# Substitutions in an antibody Fv directed at a DUF465 protein

The surface covered by this antibody Fv lay along a helix of a bacterial DUF465 domain-containing protein, across the loop that follows, and onto the next helix. It combined acidic side chains, prominent arginines and a small hydrophobic patch in the loop. All structures and binding outcomes described here were computed with a model, and none was measured.

Target sequence: MSETGHDLHSLFPGQGPALHALKLQDAHFRTLAEQHHDVTLEIQRIEDGLVAASDQRVEALKKQRLQLLDEVAALVAAHEAA

Starting Fv: VH: QVQLQESGPGLVAPSQSLSITCTVSGFSLSTALINWVRQPPGKGLEWLGMITSLGDTIYNSALKSRLSISKDNSKSQVFLKMNSLHTDDTARYYCARDYEDGMEYWGQGTTLTVSS VL: DIVLTQSPASLSASVGETVTITCRASGNVGKHLAWYQQKQGKSPQLLVYSASTLADGVPSRFSGSGSGTQYSLKINSLQPEDFGSYYCQHLRKGQWTFGGGTKLEIK

A model of the two together, with the target as the first chain:
């Protein structure tokens, strides 16, 4: 995944070590990362024309993706502060 | 550990309705995309439909008039209903979770027999 | 709707042989094609997605290839655990379409 720039590694540049550590150490991070991946997949399928969806549905998915990203950002910040 | 498990009635009479529950664990149902697939004895796989993260449903066009898929995120359950059963609906029924361009995680399936 | 036609419908091969199974689509599927293995009495397992990407844990003796309307699954150095049925699948307009399957029997 993904050359669209919506994968977590692309969204947190220079913070790969924190993401890697969280992946290994934090079950909540793994849950959020999985949820973010699922929503990103659904958006990608719609934007690639493989699945139809209303503009309203697409915007709801993008809002959900952003909410998940905010939660991941909080975990990264907490990890780096420790 | 990702797991999906189907449960259903086993045996149903023709013209009645099927209700099968897929119980999931090890992942968040709220964002997952879940498919239903069946396989008649000795035959191939047939996709029935799917439910998206936000609850939209898409059905196999040949079966759409008889199918209903829903879910309850708080119970980690996905439901398949099929009306007006015939003996041709005898099959093993699976639920499966999407990951990437494929269905990566499958349940064991549950057998439905439609017989008088 | 796109129809996926698999060939052969069945084949027999010996351990150690290389086999190729094909999937022909009635229209261009743009490499959105997956391959599944199903052993007798078990659930299907994803082998390949996006035409050529191996799923996690799948041995490197499996490989997928193709584009447009023609796709293949190749199994090098066939092992006893490889017998079973193989299905191709495509997603189009929110529908997953399976091919009719190929039954692989080990001699």
């Amino acid at each position: 995944m993904s050359e669209t720039g919506h994968d977590l590694h692309s969204l947190f540049p220079g913070q790969g070590p924190a993401l890697h550590a969280l992946k290994l150490q934090d079950a909540h991070f793994r849950t959020l990362a999985e949820q973010h991946h699922d929503v990103t997949l659904e958006i990608q399928r719609i934007e690639d024309g493989l699945v139809a969806a209303s503009d309203q549905r697409v915007e709801a998915l993008k809002k959900q993706r952003l909410q998940l990203l905010d939660e991941v950002a909080a975990l990264v910040a907490a990890h780096e502060a420790a | 550990q990702v797991q999906l498990q189907e449960s259903g009635p086993g045996l149903v009479a023709p013209s009645q309705s099927l209700s099968i529950t897929c119980t999931v664990s090890g992942f968040s149902l709220s964002t997952a995309l879940i498919n239903w697939v069946r396989q008649p004895p000795g035959k191939g796989l047939e996709w029935l439909g799917m439910i998206t993260s936000l609850g939209d449903t898409i059905y196999n066009s040949a079966l759409k008039s008889r199918l209903s898929i829903s879910k309850d995120n708080s119970k980690s359950q996905v439901f398949l209903k099929m009306n007006s059963l015939h003996t041709d609906d005898t099959a093993r029924y699976y639920c499966a979770r999407d990951y990437e361009d494929g269905m990566e995680y499958w349940g064991q399936g549950t057998t439905l027999t439609v017989s008088s | 709707d796109i129809v996926l036609t698999q060939s052969p419908a069945s084949l027999s091969a010996s351990v150690g042989e290389t086999v190729t199974i094909t999937c022909r689509a009635s229209g261009n599927v743009g490499k959105h094609l997956a391959w599944y293995q199903q052993k007798q009495g078990k659930s299907p397992q994803l082998l390949v997605y996006s035409a050529s990407t191996l799923a996690d844990g799948v041995p490197s003796r499996f490989s997928g290839s193709g584009s447009g309307t023609q796709y293949s699954l190749k199994i090098n150095s066939l092992q006893p655990e490889d017998f079973g049925s193989y299905y191709c699948q495509h997603l189009r307009k929110g529908q997953w379409t399976f091919g009719g399957g190929t039954k692989l029997e080990i001699k």

Binder residues are labelled HC (heavy chain) or LC (light chain), and unlabelled residues belong to the target. Numbering is sequential along each chain. Each variant was compared with the parent, the best design up to that point.

## HC L54Q

The HC L54Q variant scored far below the parent. In CDR-H2, HC Leu54 had rested against Arg57 and Leu61. Glutamine replaces a branched hydrocarbon with a flexible amide, which may have given up nonpolar contact in this setting. The variant could not be placed reliably on the target, so its own contacts were unknown.

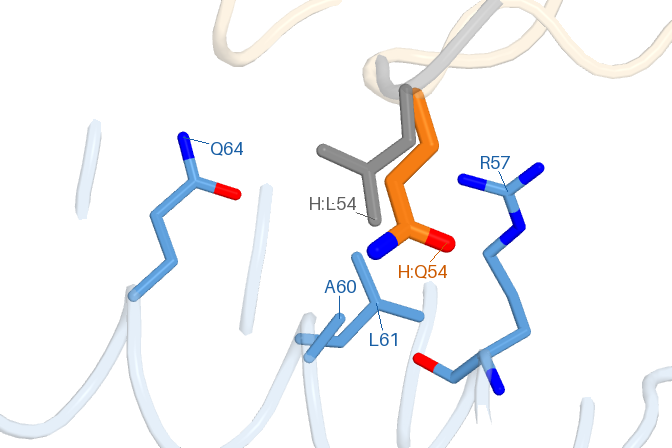
HC L54Q overlaid on the parent's pose near Arg57 and Leu61, with the old side chain gray, the new one orange and target residues blue. Throughout, dashed lines are the polar contacts of just the one model drawn; some don't hold up in repeat predictions, and the text doesn't count them.

## HC S28I, HC R97P and LC L91I

Together, HC S28I, HC R97P and LC L91I were predicted to be strongly deleterious. HC Ser28 had hydrogen-bonded to Gln35, HC Arg97 had formed salt bridges with Glu34 and Asp38, and LC Leu91 had lain against Arg45. Isoleucine lacks serine's hydroxyl, while proline removes the charge and constrains CDR-H3. No dependable pose emerged, and the effects could not be separated.

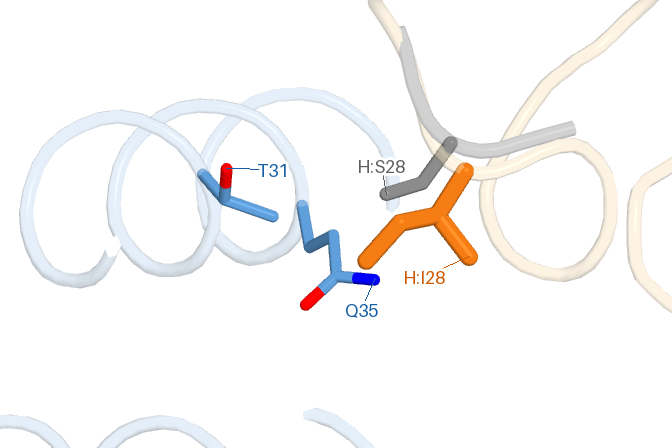
HC S28I overlaid on the parent's pose beside Thr31 and Gln35.

## HC L33F and LC G94P

With HC L33F and LC G94P, the modelled interface deteriorated sharply and the binding mode became uncertain. HC Leu33 of CDR-H1 had sat against Glu42, where a phenyl ring may be too bulky. LC Gly94 of CDR-L3 had shared a main-chain hydrogen bond with Leu50. Proline, which is rigid and has no backbone NH, could have disturbed that pairing.

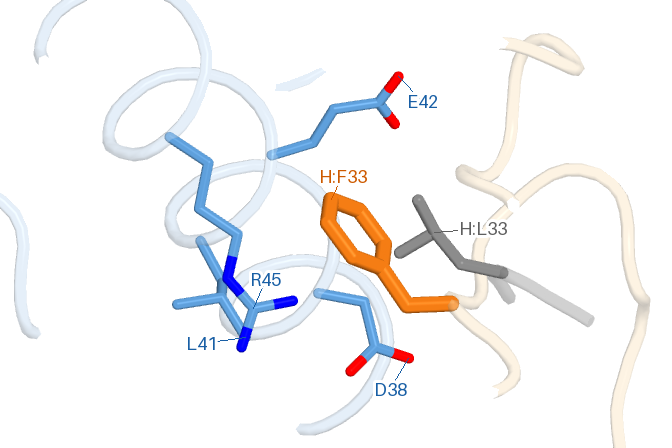
HC L33F beside Asp38, Leu41, Glu42 and Arg45.

## HC S53H and HC D56E

The CDR-H2 pair HC S53H and HC D56E was computed to be highly unfavorable. The parent had a hydrogen bond from HC Ser53 to Glu42 and a salt bridge from HC Asp56 to Arg57. Histidine is much larger than serine, and glutamate holds its charge farther out than aspartate. Either might have spoiled the fit, although no reliable pose was available to show this.

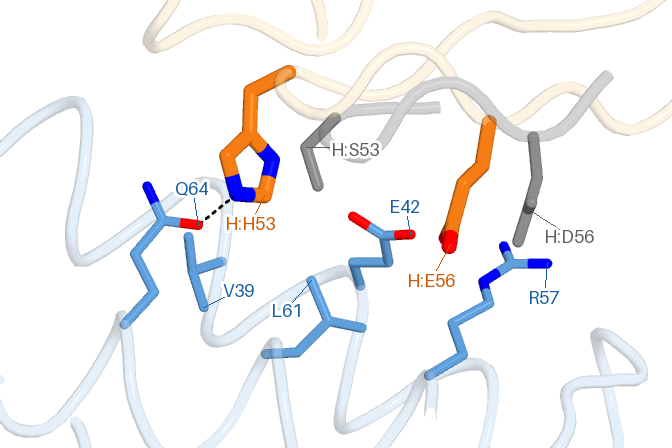
HC S53H and HC D56E near Val39, Glu42 and Arg57.

## HC L33V and HC D56T

Combining HC L33V with HC D56T was expected to reduce affinity greatly. Valine shortens the side chain that had reached Glu42, and threonine cannot form the salt bridge to Arg57. Both were plausible costs, but the model found no convincing arrangement from which to judge them.

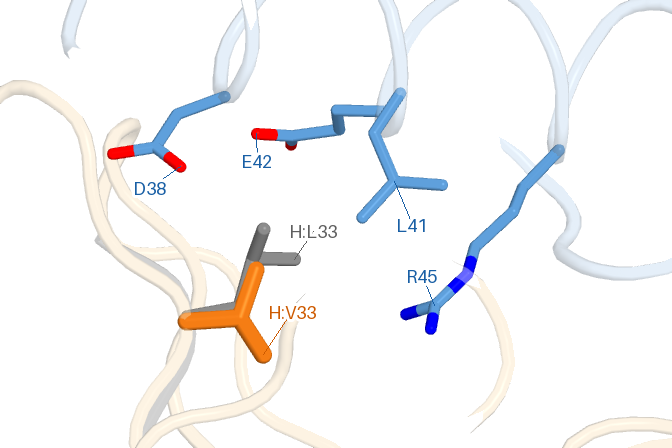
HC L33V overlaid on the parent's pose near Leu41 and Glu42.

## LC H32Y

LC H32Y was predicted to be beneficial, and this variant became the parent. In CDR-L1, LC His32 had leaned on Leu50. Tyrosine kept that contact and also reached Asp48, lying against it and forming a hydrogen bond. Its longer aromatic side chain, tipped with a hydroxyl, apparently suited a spot where a hydrophobic residue adjoins an acid.

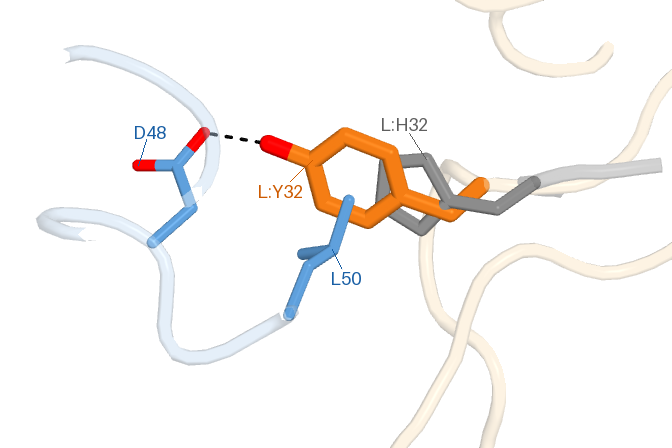
LC H32Y beside Asp48 and Leu50.

## HC L54W and LC L91K

The variant carrying HC L54W and LC L91K scored far below the new parent and had no well-defined pose. Tryptophan may have crowded the place HC Leu54 occupied against Arg57 and Leu61. LC Leu91 had only grazed Arg45 and Leu50, but lysine there could bring an unwelcome positive charge near the arginine.

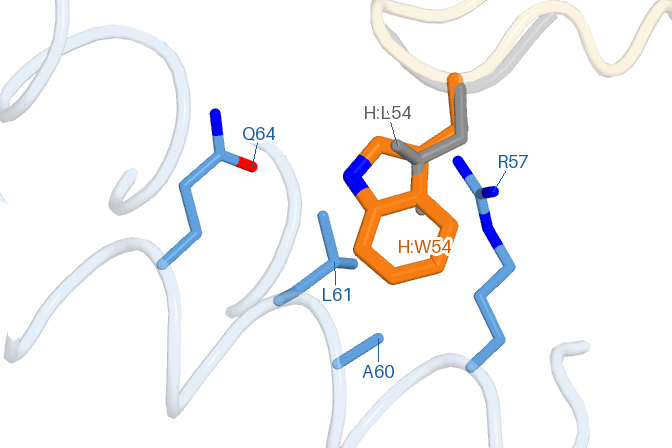
HC L54W overlaid on the parent's pose near Arg57, Leu61 and Gln64.

## HC R97M and HC D101Y

Changing CDR-H3 through HC R97M and HC D101Y was computed to be very unfavorable. Methionine keeps much of arginine's length but cannot form its salt bridges with Glu34 and Asp38. Tyrosine replaced a small acid at the fringe of Leu41 and Arg45 with a large neutral ring. Lost charge pairing was a reasonable inference, though the complex could not be modelled with confidence.

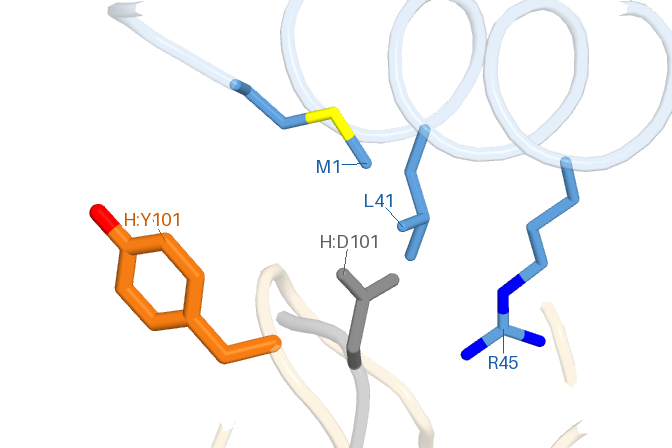
HC D101Y overlaid on the parent's pose near Met1, Leu41 and Arg45.

## HC I58F

On its own, HC I58F was predicted to be severely deleterious. HC Ile58 of CDR-H2 had made hydrophobic contact with Val51 in the target loop. Phenylalanine is also hydrophobic, yet this variant lacked a trustworthy pose. The contacts did not explain so large an effect.

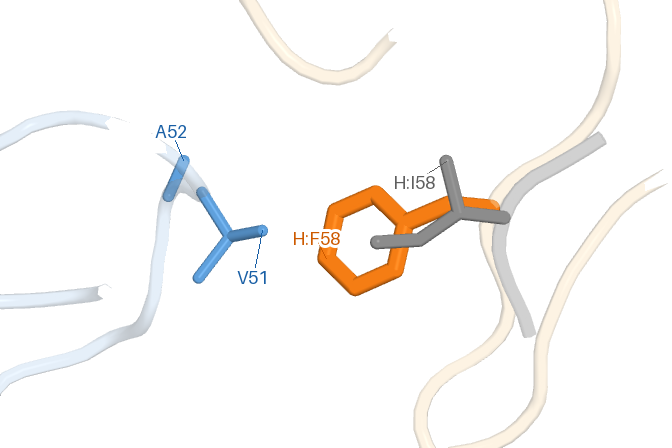
HC I58F beside Val51 and Ala52.

## LC R92G and LC G94N

The modelled interface improved with LC R92G and LC G94N, and both were carried forward. LC Arg92 had brushed Asp48 and Leu50, whereas glycine retained only the light contact with Leu50. LC Asn94 preserved the main-chain hydrogen bond to Leu50. Neither position gained a bond, so the cause was unclear, although moving a glycine within CDR-L3 may have eased the loop's conformation.

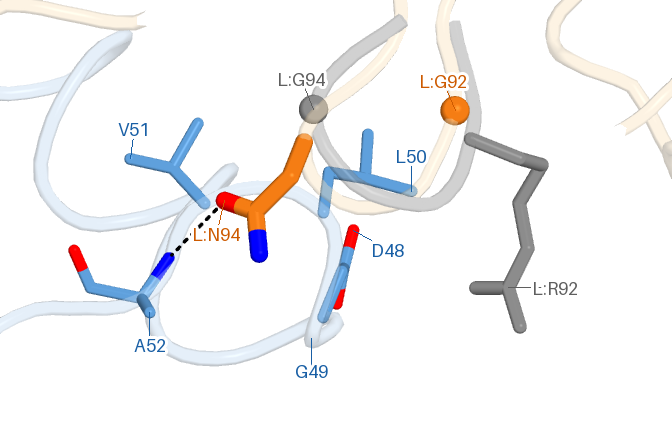
LC R92G and LC G94N along the target segment from Asp48 to Ala52.

## HC D98N, HC G102E and LC L91S

Introducing HC D98N, HC G102E and LC L91S was expected to reduce affinity drastically. All three positions bordered Arg45, with HC Asp98 forming a salt bridge and the others touching it lightly. Asparagine removes that charge, glutamate adds bulk where there had been no side chain, and serine withdraws hydrophobic surface. The new acid evidently did not rescue the combination, whose pose remained unresolved.

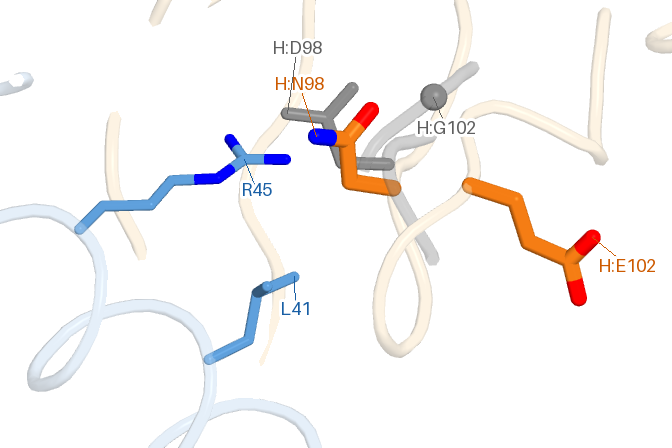
HC D98N and HC G102E overlaid on the parent's pose near Leu41 and Arg45.

## HC L33R and HC L54N

HC L33R with HC L54N scored far below the parent. HC Leu33 had contacted Leu41 and Glu42, while HC Leu54 had lain against Arg57 and Leu61 and made a backbone hydrogen bond to Arg57. The variant adopted a different pose, with HC Arg33 against Leu66 and HC Asn54 just reaching Asp70. Although arginine might seem a natural partner for Glu42, that pairing did not appear.

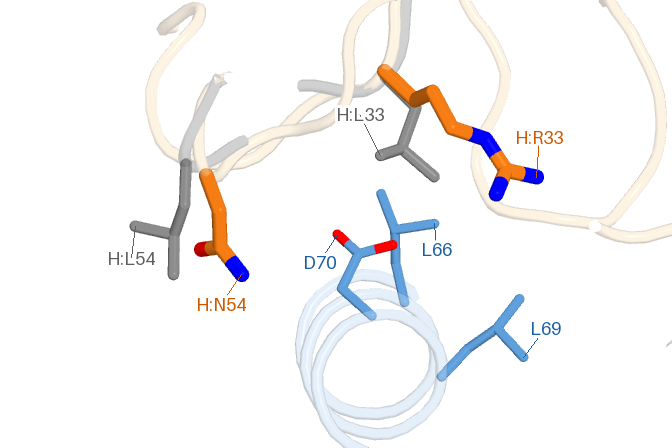
HC L33R and HC L54N near Leu66, Leu69 and Asp70, with the parent binder overlaid on the variant's pose.

## HC T52V and HC L54Q

The pairing of HC T52V with HC L54Q was computed to be favorable and gave the next parent. HC Val52, like the threonine before it, only skimmed Glu42. HC Gln54 gave up the contact with Leu61 but lay along Arg57 and hydrogen-bonded to it. HC Ser53 also gained a hydrogen bond to Arg57, while HC Asp56 lost its salt bridge.

Neutral polar groups thus appeared able to hold this arginine. Because HC L54Q alone had scored poorly in the starting design, its effect probably depended on HC Val52, the intervening light-chain changes, or both.

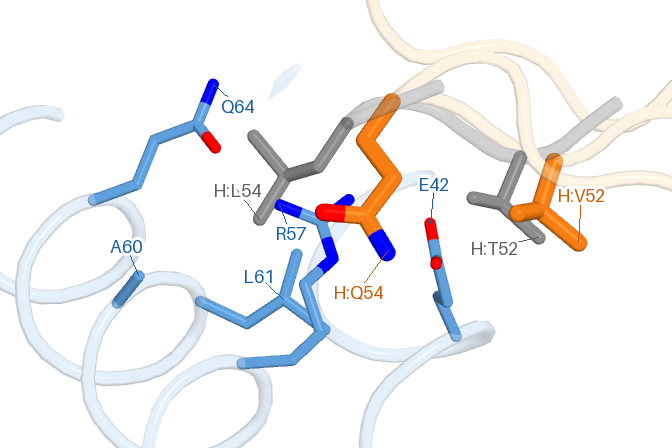
HC T52V and HC L54Q near Glu42, Arg57 and Leu61.

## LC K93P and LC Q95T

LC K93P and LC Q95T were predicted to be roughly neutral, so the parent was retained. Proline made the same glancing contacts with Gly49 and Leu50 as lysine had. Neither glutamine nor threonine at LC position 95 engaged the target consistently, in keeping with the lack of change.

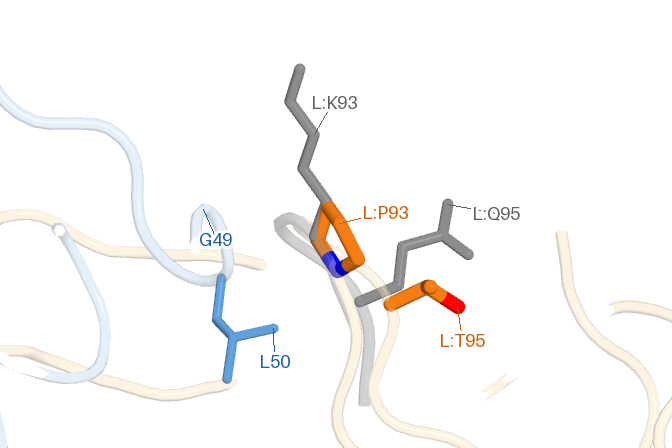
LC K93P and LC Q95T near Gly49 and Leu50.

## HC S53D, LC N94E and LC W96M

After HC S53D, LC N94E and LC W96M, the modelled interface deteriorated badly, leaving no credible pose. HC Ser53 had hydrogen-bonded to both Glu42 and Arg57, and aspartate might attract the arginine while repelling the glutamate. The other substitutions altered the residue paired with the Leu50 backbone and removed a ring that had lightly touched Arg45, Leu50 and Val51. Any could have contributed.

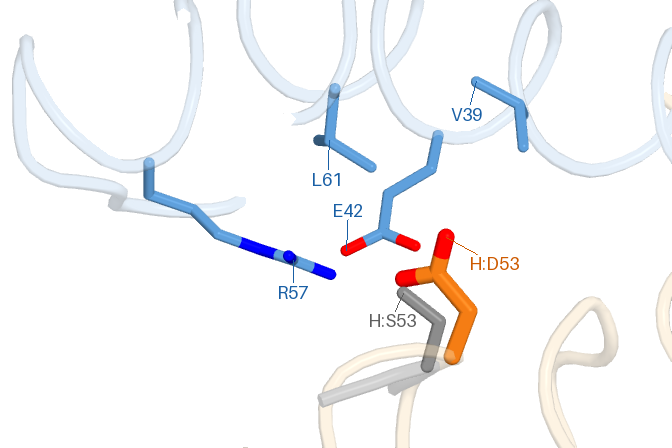
HC S53D overlaid on the parent's pose near Glu42 and Arg57.

## HC S28I, HC R97Y and LC L91G

A variant bearing HC S28I, HC R97Y and LC L91G was expected to reduce affinity severely and could not be positioned with confidence. It removed the hydroxyl facing Gln35, the charge facing Glu34 and Asp38, and the leucine bordering Arg45 and Leu50. Every replacement of HC Arg97 had now scored poorly, suggesting that its charge mattered, though it was never changed alone.

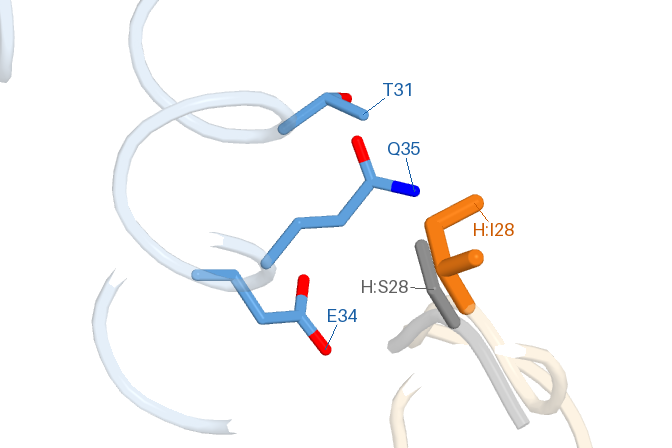
HC S28I near Thr31, Glu34 and Gln35.

## HC D98Q and HC D101M

The double substitution HC D98Q and HC D101M was computed to be strongly unfavorable. HC Asp98 had been ion-paired with Arg45, and HC Asp101 had sat at the edge of Leu41 and Arg45. Neutralizing both probably deprived the arginine of an acidic partner, although the variant's placement was too uncertain to confirm it.

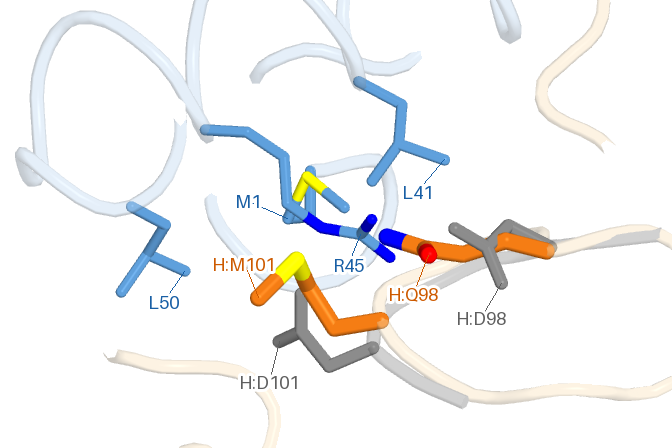
HC D98Q and HC D101M overlaid on the parent's pose near Leu41, Arg45 and Leu50.

## HC T57A, HC I58F and LC K93P

The combination of HC T57A, HC I58F and LC K93P scored above the parent, and all three were kept. HC position 57 made no persistent contact before or after, HC Phe58 took over the contact with Val51, and LC Pro93 still grazed Gly49 and Leu50. Elsewhere, HC Asp101 gained a salt bridge to Arg45, perhaps through a small shift in the interface.

No single substitution could be credited. HC I58F had been deleterious in an earlier prediction, so its effect seemed to depend on the surrounding sequence.

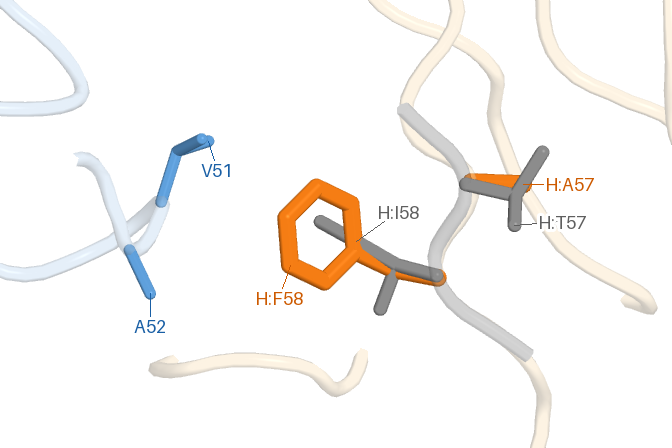
HC T57A and HC I58F near Val51 and Ala52.

## The resulting design

This last variant was the best overall, scoring far above the starting Fv with a confidently modelled interface. It carried HC T52V, L54Q, T57A and I58F, together with LC H32Y, R92G, K93P and G94N.

Final Fv: VH: QVQLQESGPGLVAPSQSLSITCTVSGFSLSTALINWVRQPPGKGLEWLGMIVSQGDAFYNSALKSRLSISKDNSKSQVFLKMNSLHTDDTARYYCARDYEDGMEYWGQGTTLTVSS VL: DIVLTQSPASLSASVGETVTITCRASGNVGKYLAWYQQKQGKSPQLLVYSASTLADGVPSRFSGSGSGTQYSLKINSLQPEDFGSYYCQHLGPNQWTFGGGTKLEIK

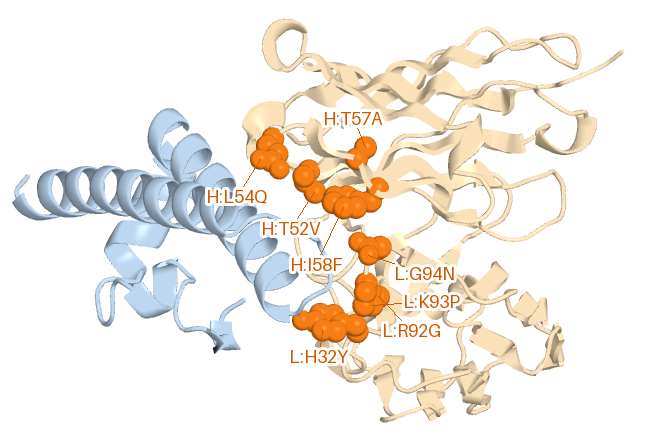
The final complex, with the target pale blue, the binder pale orange and side chains that differ from the start as orange spheres.

## What the target asked of a binder

Along the helix, the predictions favored complementary charges in CDR-H3: HC Arg97 against Glu34 and Asp38, and HC Asp98 and HC Asp101 against Arg45. Small hydroxyl side chains served at HC Ser28 for Gln35, HC Thr31 for Asp38, and HC Ser53 for Glu42 and Arg57. HC Leu33 covered Leu41 and Glu42, HC Tyr99 lay against His37, and HC Gln54 offered Arg57 a neutral polar partner.

At the loop, the predictions favored tyrosine at LC position 32 for Asp48 and Leu50, the only gain isolated to a single substitution. They also favored a hydrophobic residue at HC position 58 for Val51 and an intact backbone hydrogen bond from LC position 94 to Leu50.

They argued against neutralizing the CDR-H3 charges or replacing HC Leu33, HC Ser53 or LC Leu91, although that evidence came from combined substitutions. HC Gln54 and HC Phe58 were favored only alongside other changes, so neither could be assumed to help in another background.